Antibody Fv variants against a Myxococcia nucleotidyltransferase domain-containing protein

The target is a nucleotidyltransferase domain-containing protein from Myxococcia: MTERQIRKAIAKVLAGFSAELRGVRVVLFGSRARGTARPRSDYDLGLLGSGRLDARLLFDIRDALERLPTLARFDVVDLGRSDEQFRSRVLEHAEVIFHA

The starting Fv, with its heavy chain (HC) and light chain (LC) each numbered sequentially: VH: QVQLPESGPRLVKPSETLSLTCSVSGESISSSRRLWTWIRQHPGKGLEWIGNIDHSGSTNYSPSLKTRLTISIDTSKNQFYLRLNSATAADTAVYYCARADTLASGLGPVFLGIDVWGQGTTVTVSS VL: DIVMTQSPLSLPVTPGEPASISCRSSQSLADINGGNDLDWYLQKPGQSPQLLIYLVFLRASGVPDRFSGSGSGTYFTLKISRVEAEDVGVYYCMQSLQAPHTFGQGTKVEIK

Modelled complex:
Amino acid sequence: MTERQIRKAIAKVLAGFSAELRGVRVVLFGSRARGTARPRSDYDLGLLGSGRLDARLLFDIRDALERLPTLARFDVVDLGRSDEQFRSRVLEHAEVIFHA
Amino acid sequence: QVQLPESGPRLVKPSETLSLTCSVSGESISSSRRLWTWIRQHPGKGLEWIGNIDHSGSTNYSPSLKTRLTISIDTSKNQFYLRLNSATAADTAVYYCARADTLASGLGPVFLGIDVWGQGTTVTVSS
Amino acid sequence: DIVMTQSPLSLPVTPGEPASISCRSSQSLADINGGNDLDWYLQKPGQSPQLLIYLVFLRASGVPDRFSGSGSGTYFTLKISRVEAEDVGVYYCMQSLQAPHTFGQGTKVEIK
């Protein structure tokens, strides 16, 4: 799959969680967002939610993304629970890719 | 680390132009993720947003000031500017330059707050 | 323009006790992007304002976890779980949903 195809597939997977993602923005961060990614670089996804998100939700989203027909790996982070300095650095080069 | 000192005349006569410079250090003003912002605070009063400018020169102005207001940017000097024409005593305030942070989005930028503020400069408009 | 109304305007506090400040907007701050564009700022005596909270509940870097934000739509709250002497100053909410961005009138927090 191309990066364009993978990004569309990510959005489709996230749409299946629309009820749980109400009021949540999903951002792409890391090398994919900075434009420094290699073909096998991870897709780092951050959730900017309305309060603390259920850990099961993060697991279920990651599990669904890992079923995509690609060798790329996916990481899913609750940015609302993250250290504030880490969140600030992440958001400096992040891009919103989904909101319900 | 990022600093935003304001500079300019502290006394302005009525009908003249209020002009301020914000000198940005510790970061390039060319970042697409920032809105370079002017805010003022009248004596004993709260905060008033004046407007902002992005790296490309695109501006948003407070409607109450729009007819007198120009915000501009010079990326080669790493500075942005406030000009407020036809000053009156009502323009007497502490003026802050500030950095607003944004997150890129396909539906327009997401505002992440005004995270860096200058020290403020007092401008008095008086005869 | 979206009008932001804070309550109370003056809040005398005792160190160690909780404090709460409310902010109401004249229209919903829930935008089409699914979030509420509401910030909180503190202006300590003689200082420039500083960002405390953005997007309703996200603490800015370096802000202690005794500060928390909540709310949606037209009603928002800043809470300080245990007030410290350094928390005195004027607190402002601000909406960034649309220009002009607008602040509340401020809530002066002081030690009684």

Every structure and binding effect described here is computed by a predictive model, not measured.

The first variant swaps LC Gly35 to Tyr in CDR-L1 and LC Arg59 to Trp in CDR-L2, and scores far below the starting design. Gly35 grazes target Arg25, while Arg59 forms a salt bridge with target Glu84 and a backbone hydrogen bond to target Arg87. The variant cannot be placed reliably, so crowding and lost charge pairing are only possible causes.

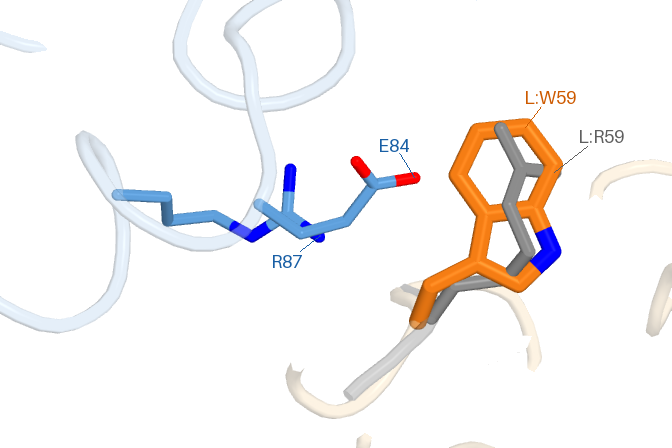
LC Arg59 to Trp overlaid on the earlier pose near target Glu84 and Arg87, with the old side chain gray, the new one orange and target residues blue. The close-ups each come from a single predicted structure, whose polar contacts are dashed; the text counts only contacts that most of the models share.

Swapping HC Ser31 to Lys in CDR-H1 and HC Ala104 to Pro in CDR-H3 improves predicted binding, making this variant the incumbent. Neither residue at 31 holds a target contact, and Pro104 keeps alanine's backbone hydrogen bond with target Val96. Proline may stiffen the loop usefully, but the contacts do not explain the gain or assign it to either swap.

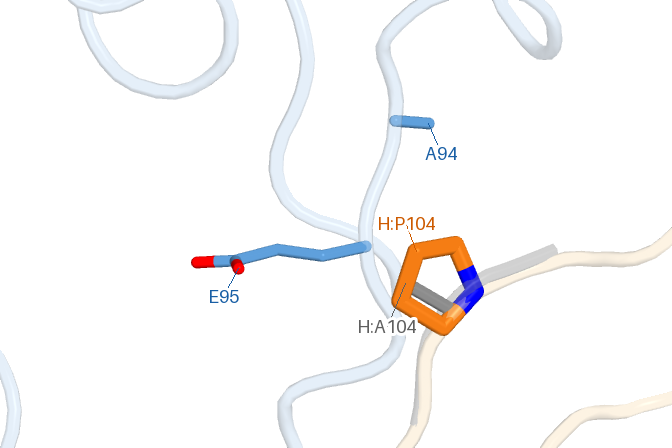
HC Ala104 to Pro, with target Ala94 and Glu95.

With HC Pro104 to Met, predicted affinity decreases. The backbone bond to target Val96 survives, which suggests that proline's value lies in restricting the loop's shape.

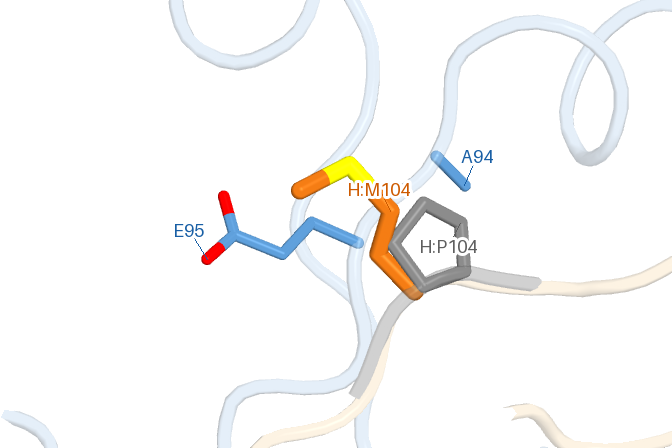
HC Pro104 to Met, with target Ala94 and Glu95.

HC Leu103 to Arg, in CDR-H3, is predicted to impair binding severely. Leucine rests against target Leu91, Ala94 and Val96, and the variant has no dependable binding pose. This nonpolar patch probably cannot accommodate a buried charge.

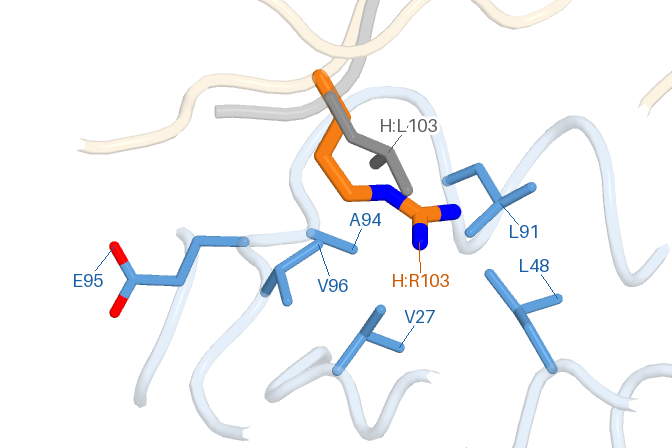
HC Leu103 to Arg overlaid on the earlier pose, among target Val27, Leu91, Ala94 and Val96.

LC Leu58 to Tyr, in CDR-L2, leaves predicted binding essentially unchanged, and leucine stays. Tyrosine keeps the contact with target Arg87, reaches target Leu48 and Gly80, and hydrogen bonds to the backbone of target Gly49. Elsewhere, LC Asn33 loses its hydrogen bond to target His99, perhaps offsetting these additions.

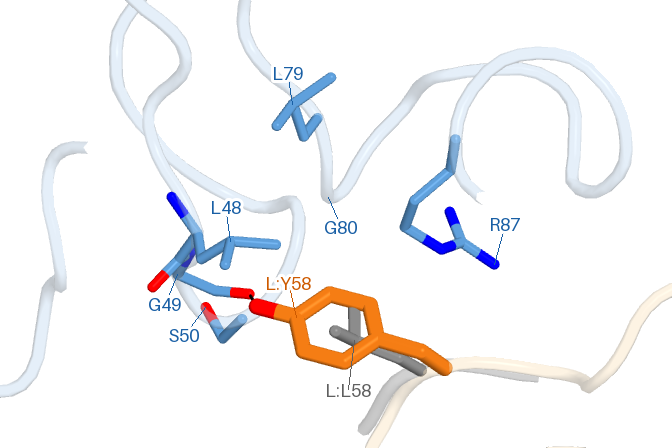
LC Leu58 to Tyr, with target Leu48, Gly49, Gly80 and Arg87.

A variant pairing HC Arg33 to Gly in CDR-H1 with LC Asn33 to Thr in CDR-L1 scores far below the incumbent. The arginine hydrogen bonds to the target backbone at Leu91, Glu92 and Ala94, whereas glycine makes no lasting contact. Threonine stays against target His99 but trades the hydrogen bond there for a backbone bond with target Gly23. Losing the arginine looks costlier, though neither swap is tested alone.

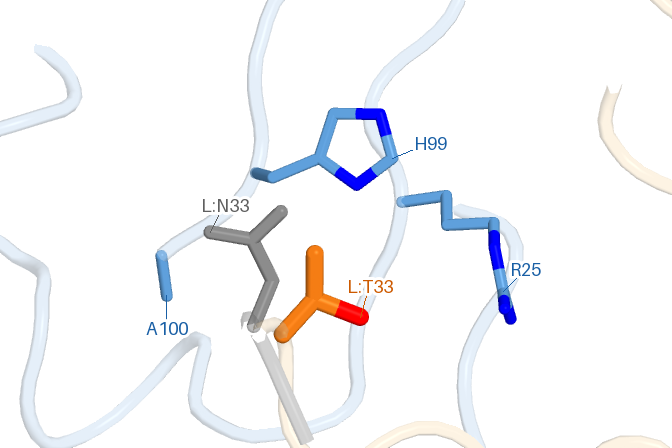
LC Asn33 to Thr, with target Arg25, His99 and Ala100.

HC Val110 to Trp in CDR-H3, together with LC Arg59 to Asp, sharply reduces predicted binding. In the incumbent, Val110 lies against target Arg25 and Arg59 pairs with target Glu84. No trustworthy complex emerges for the variant; tryptophan may be too large, and aspartate would bring a like charge toward the glutamate.

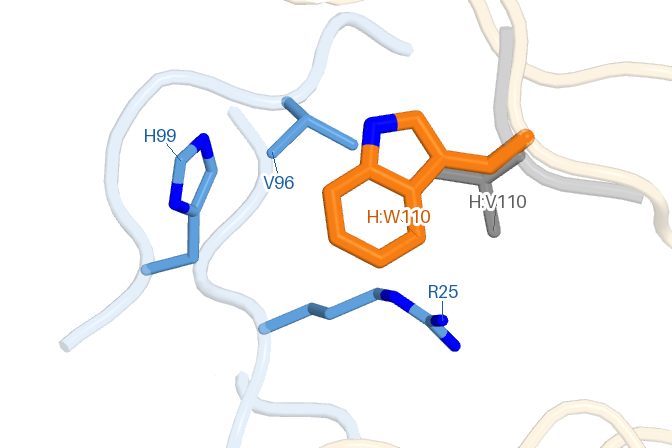
HC Val110 to Trp, with target Arg25, Val96 and His99.

Combining HC Leu107 to Tyr with HC Val110 to Trp makes predicted affinity decrease steeply. The original CDR-H3 residues contact target His99 and Arg25 respectively, and the variant's placement is uncertain. Trp110 is common to this variant and the previous one, which casts suspicion on its bulk without isolating it.

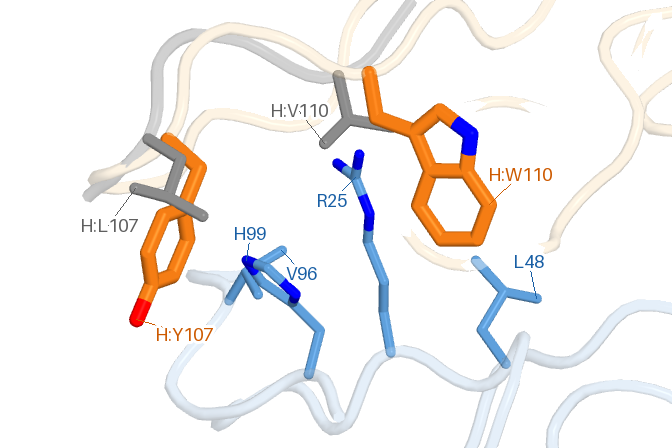
HC Leu107 to Tyr and Val110 to Trp, with target Arg25, Leu48, Val96 and His99.

Swapping LC Phe57 to Ser and LC Leu58 to Ile, both in CDR-L2, is predicted to impair binding. Serine retains the contact with target Ser50 and adds a hydrogen bond to the backbone of target Gly49, while isoleucine touches target Leu48 as well as Arg87. LC Gly62 also gains a backbone bond to target Glu84. However, HC Leu112 leaves target Leu91, LC Tyr54 loses its hydrogen bond to target Arg87, and LC Arg59 no longer lies against target Glu84. The local gains seem to come with an unfavorable shift of the wider interface.

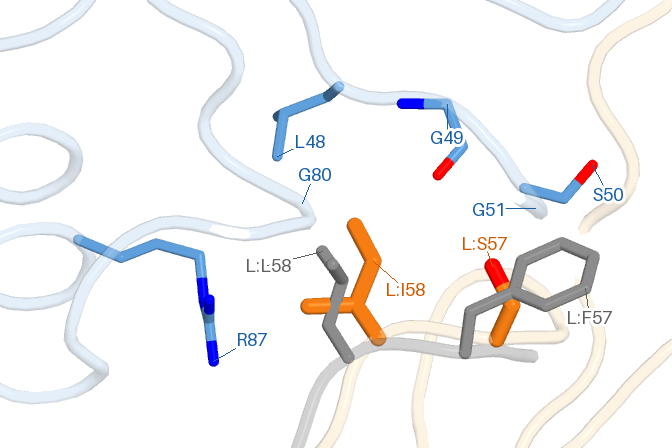
LC Phe57 to Ser and Leu58 to Ile, with target Leu48, Gly49, Ser50 and Arg87.

With HC Lys31 to Arg and, in CDR-H3, HC Asp101 to Arg, predicted affinity increases, and both swaps carry forward. Neither old residue engages the target steadily. Both arginines form salt bridges with target Glu92, and Arg101 also hydrogen bonds to target Ser88. Long, positive side chains appear well suited to this acidic spot on the helix.

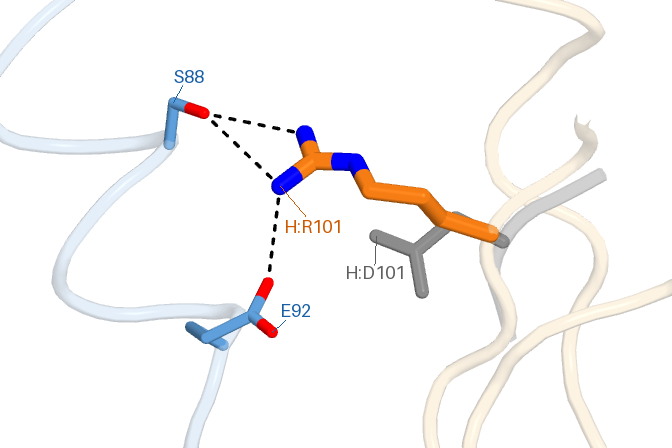
HC Asp101 to Arg, with target Ser88 and Glu92.

LC Gly35 to Trp plus the framework swap LC Tyr54 to Gln scores far below the new incumbent. Gly35 sits just within reach of target Gly23 and Arg25, and Tyr54 hydrogen bonds to target Arg87. The variant finds no convincing pose, possibly because tryptophan lacks room or glutamine cannot reach as far as tyrosine.

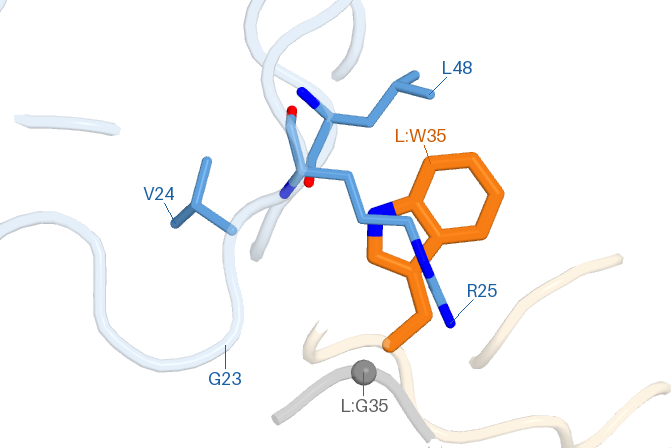
LC Gly35 to Trp overlaid on the earlier pose, near target Gly23, Val24 and Arg25.

Swapping HC Arg101 to Tyr and LC Ser61 to Pro in CDR-L2 reduces predicted binding. Tyrosine offers target Glu92 a hydrogen bond in place of a salt bridge, and HC Arg31 and Arg34 lose their bridges to it too. Proline settles against target Gln85 and Ser88, where serine only skims the helix, and HC Ser105 gains a hydrogen bond to target His99. These additions apparently fail to replace the charge pairing.

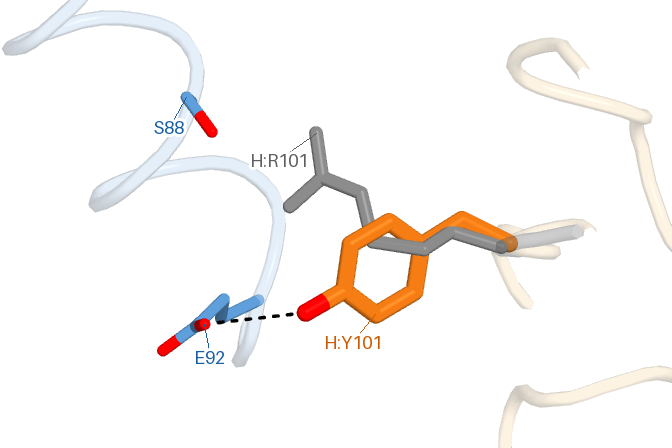
HC Arg101 to Tyr, with target Ser88 and Glu92.

HC Arg34 to Val in CDR-H1 with HC Gly106 to Ser in CDR-H3 scores about level with the incumbent and is not kept. Valine gives up a salt bridge to target Glu92, and serine loses glycine's faint contact with target Val96. With HC Arg31 and Arg101 available to that glutamate, Arg34 may be redundant.

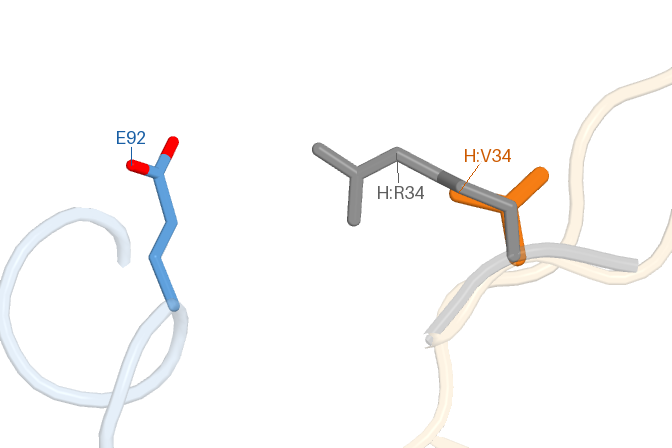
HC Arg34 to Val, with target Glu92.

The CDR-H3 swaps HC Val110 to Ala and HC Leu112 to Ser greatly reduce predicted binding. Alanine only brushes target Arg25, where valine fits closely, and serine loses leucine's contact with target Leu91. LC Tyr54 and Leu58 pick up contacts with target Leu91 and Leu48 respectively, but these seem a poor substitute for the loop's nonpolar surface.

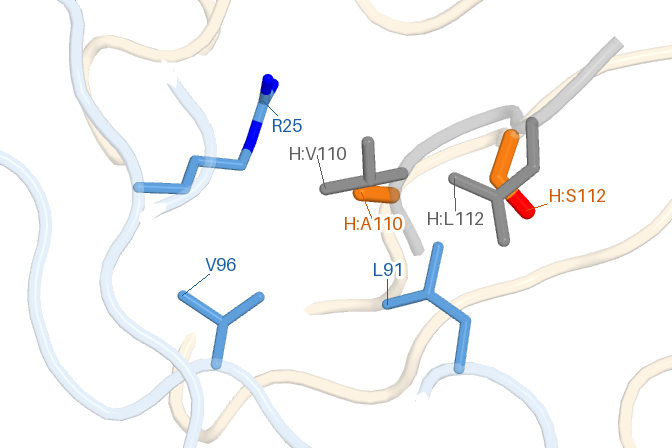
HC Val110 to Ala and Leu112 to Ser, with target Arg25, Leu91 and Val96.

HC Ser105 to Asp in CDR-H3, combined with LC Gly35 to Lys, is predicted to impair binding heavily. Ser105 lies against target Val96 and Gly35 skirts target Gly23 and Arg25; the variant has no reliable placement. Plausible causes are a charge beside the nonpolar valine and a lysine crowding or repelling the arginine.

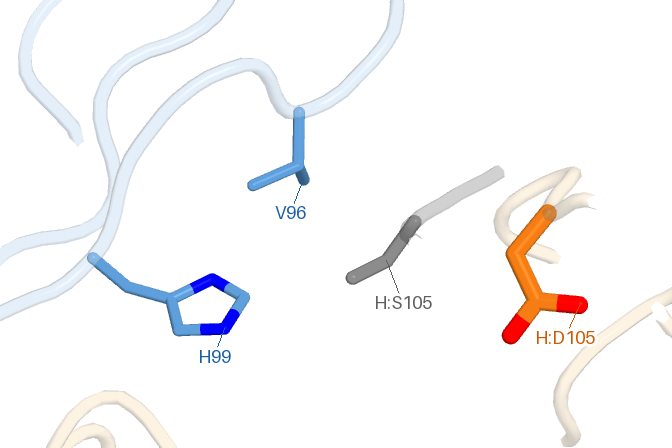
HC Ser105 to Asp overlaid on the earlier pose, near target Val96 and His99.

LC Asp37 to Gln, in CDR-L1, scores above the incumbent and replaces it. The salt bridge with target Arg25 gives way to a marginal contact, while LC Tyr54 gains contact with target Leu91. The contacts do not fully explain the benefit. Since LC Asp31 also pairs with that arginine, a neutral residue at 37 may cost little and let the interface settle.

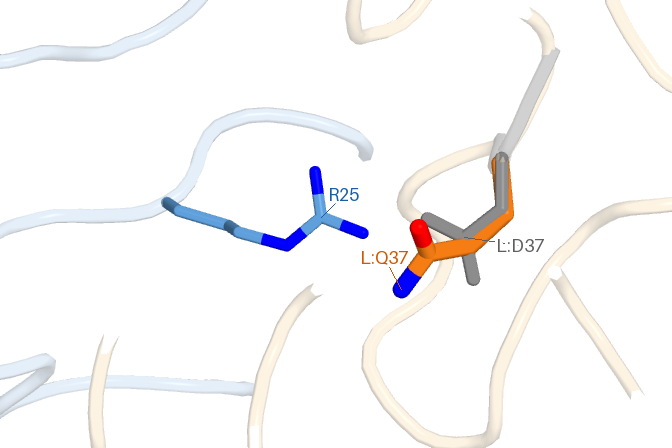
LC Asp37 to Gln, with target Arg25.

After HC Arg31 to Leu and HC Leu103 to Met, predicted binding is about unchanged, so the incumbent stands. Position 31 loses its salt bridge and hydrogen bond with target Glu92. Methionine covers target Leu91, Ala94 and Val96 as leucine does, and extends to target Val27. Both swaps may be neutral, or a gain may cancel a loss.

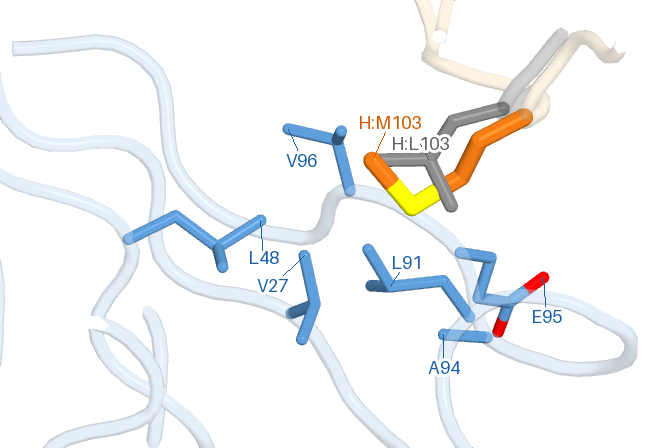
HC Leu103 to Met, with target Val27, Leu91, Ala94 and Val96.

With LC Tyr54 to Phe and LC Leu58 to Ile, predicted affinity decreases sharply. Phenylalanine still touches target Leu91 but lacks the hydroxyl that bonds to target Arg87, while isoleucine preserves leucine's contact with that arginine. LC Gly62 gains a backbone bond to target Glu84, but hydrogen bonds vanish between HC Arg101 and target Ser88, and between HC Arg33 and the backbone of target Glu92. The missing hydroxyl is a plausible cause, yet both variants containing Ile58 score below their incumbents, so it may share the blame.

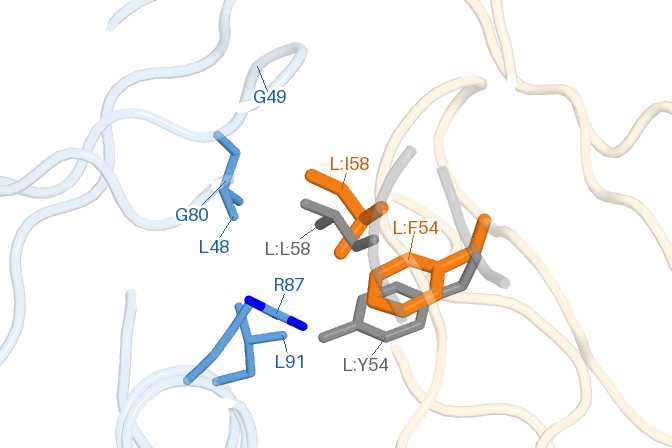
LC Tyr54 to Phe and Leu58 to Ile, with target Leu48, Arg87 and Leu91.

The best design overall carries HC Ser31 to Arg, HC Asp101 to Arg, HC Ala104 to Pro and LC Asp37 to Gln. It scores far above the start, and its interface is predicted with confidence.

Its sequence is: VH: QVQLPESGPRLVKPSETLSLTCSVSGESISRSRRLWTWIRQHPGKGLEWIGNIDHSGSTNYSPSLKTRLTISIDTSKNQFYLRLNSATAADTAVYYCARARTLPSGLGPVFLGIDVWGQGTTVTVSS VL: DIVMTQSPLSLPVTPGEPASISCRSSQSLADINGGNQLDWYLQKPGQSPQLLIYLVFLRASGVPDRFSGSGSGTYFTLKISRVEAEDVGVYYCMQSLQAPHTFGQGTKVEIK

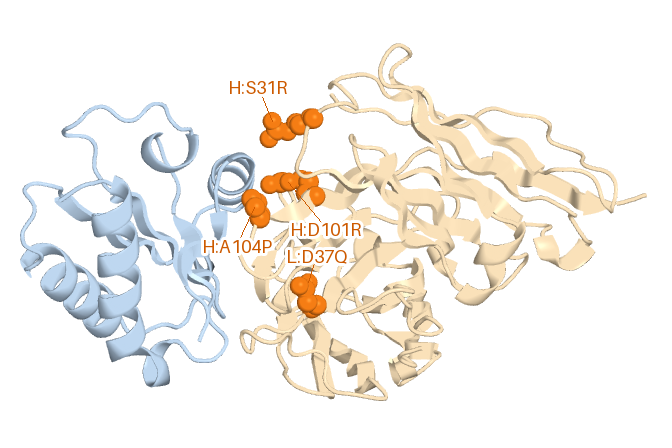
The whole final complex, with the target pale blue, the binder pale orange and side chains that differ from the start as orange spheres.

Against this target, the predictions favor positive charge around target Glu92. HC Arg101 pairs with it and reaches target Ser88, while HC Arg33 holds the neighboring target backbone. HC Arg31 and Arg34 join the cluster, though each appears dispensable in a paired swap.

They also favor moderately sized nonpolar side chains along CDR-H3: Leu or perhaps Met at HC 103 over target Leu91, Ala94 and Val96, HC Leu112 on target Leu91, HC Val110 on target Arg25, and HC Leu107 on target His99. Proline suits HC 104, where the backbone bonds with target Val96. On the light chain, the preferred arrangement has Tyr54 and Leu58 at target Arg87, Phe57 at target Ser50, Arg59 at target Glu84, and Asp31 at target Arg25 with a neutral Gln37 nearby.

The clearest thing to avoid is arginine in the nonpolar site at HC 103. Paired swaps also argue, less directly, against large residues at LC 35, much larger or smaller ones at HC 110, an acid at HC 105, and removing HC Arg33, HC Leu112, LC Arg59 or the LC Tyr54 hydroxyl. Added contacts do not reliably improve predicted binding when these existing ones are disturbed.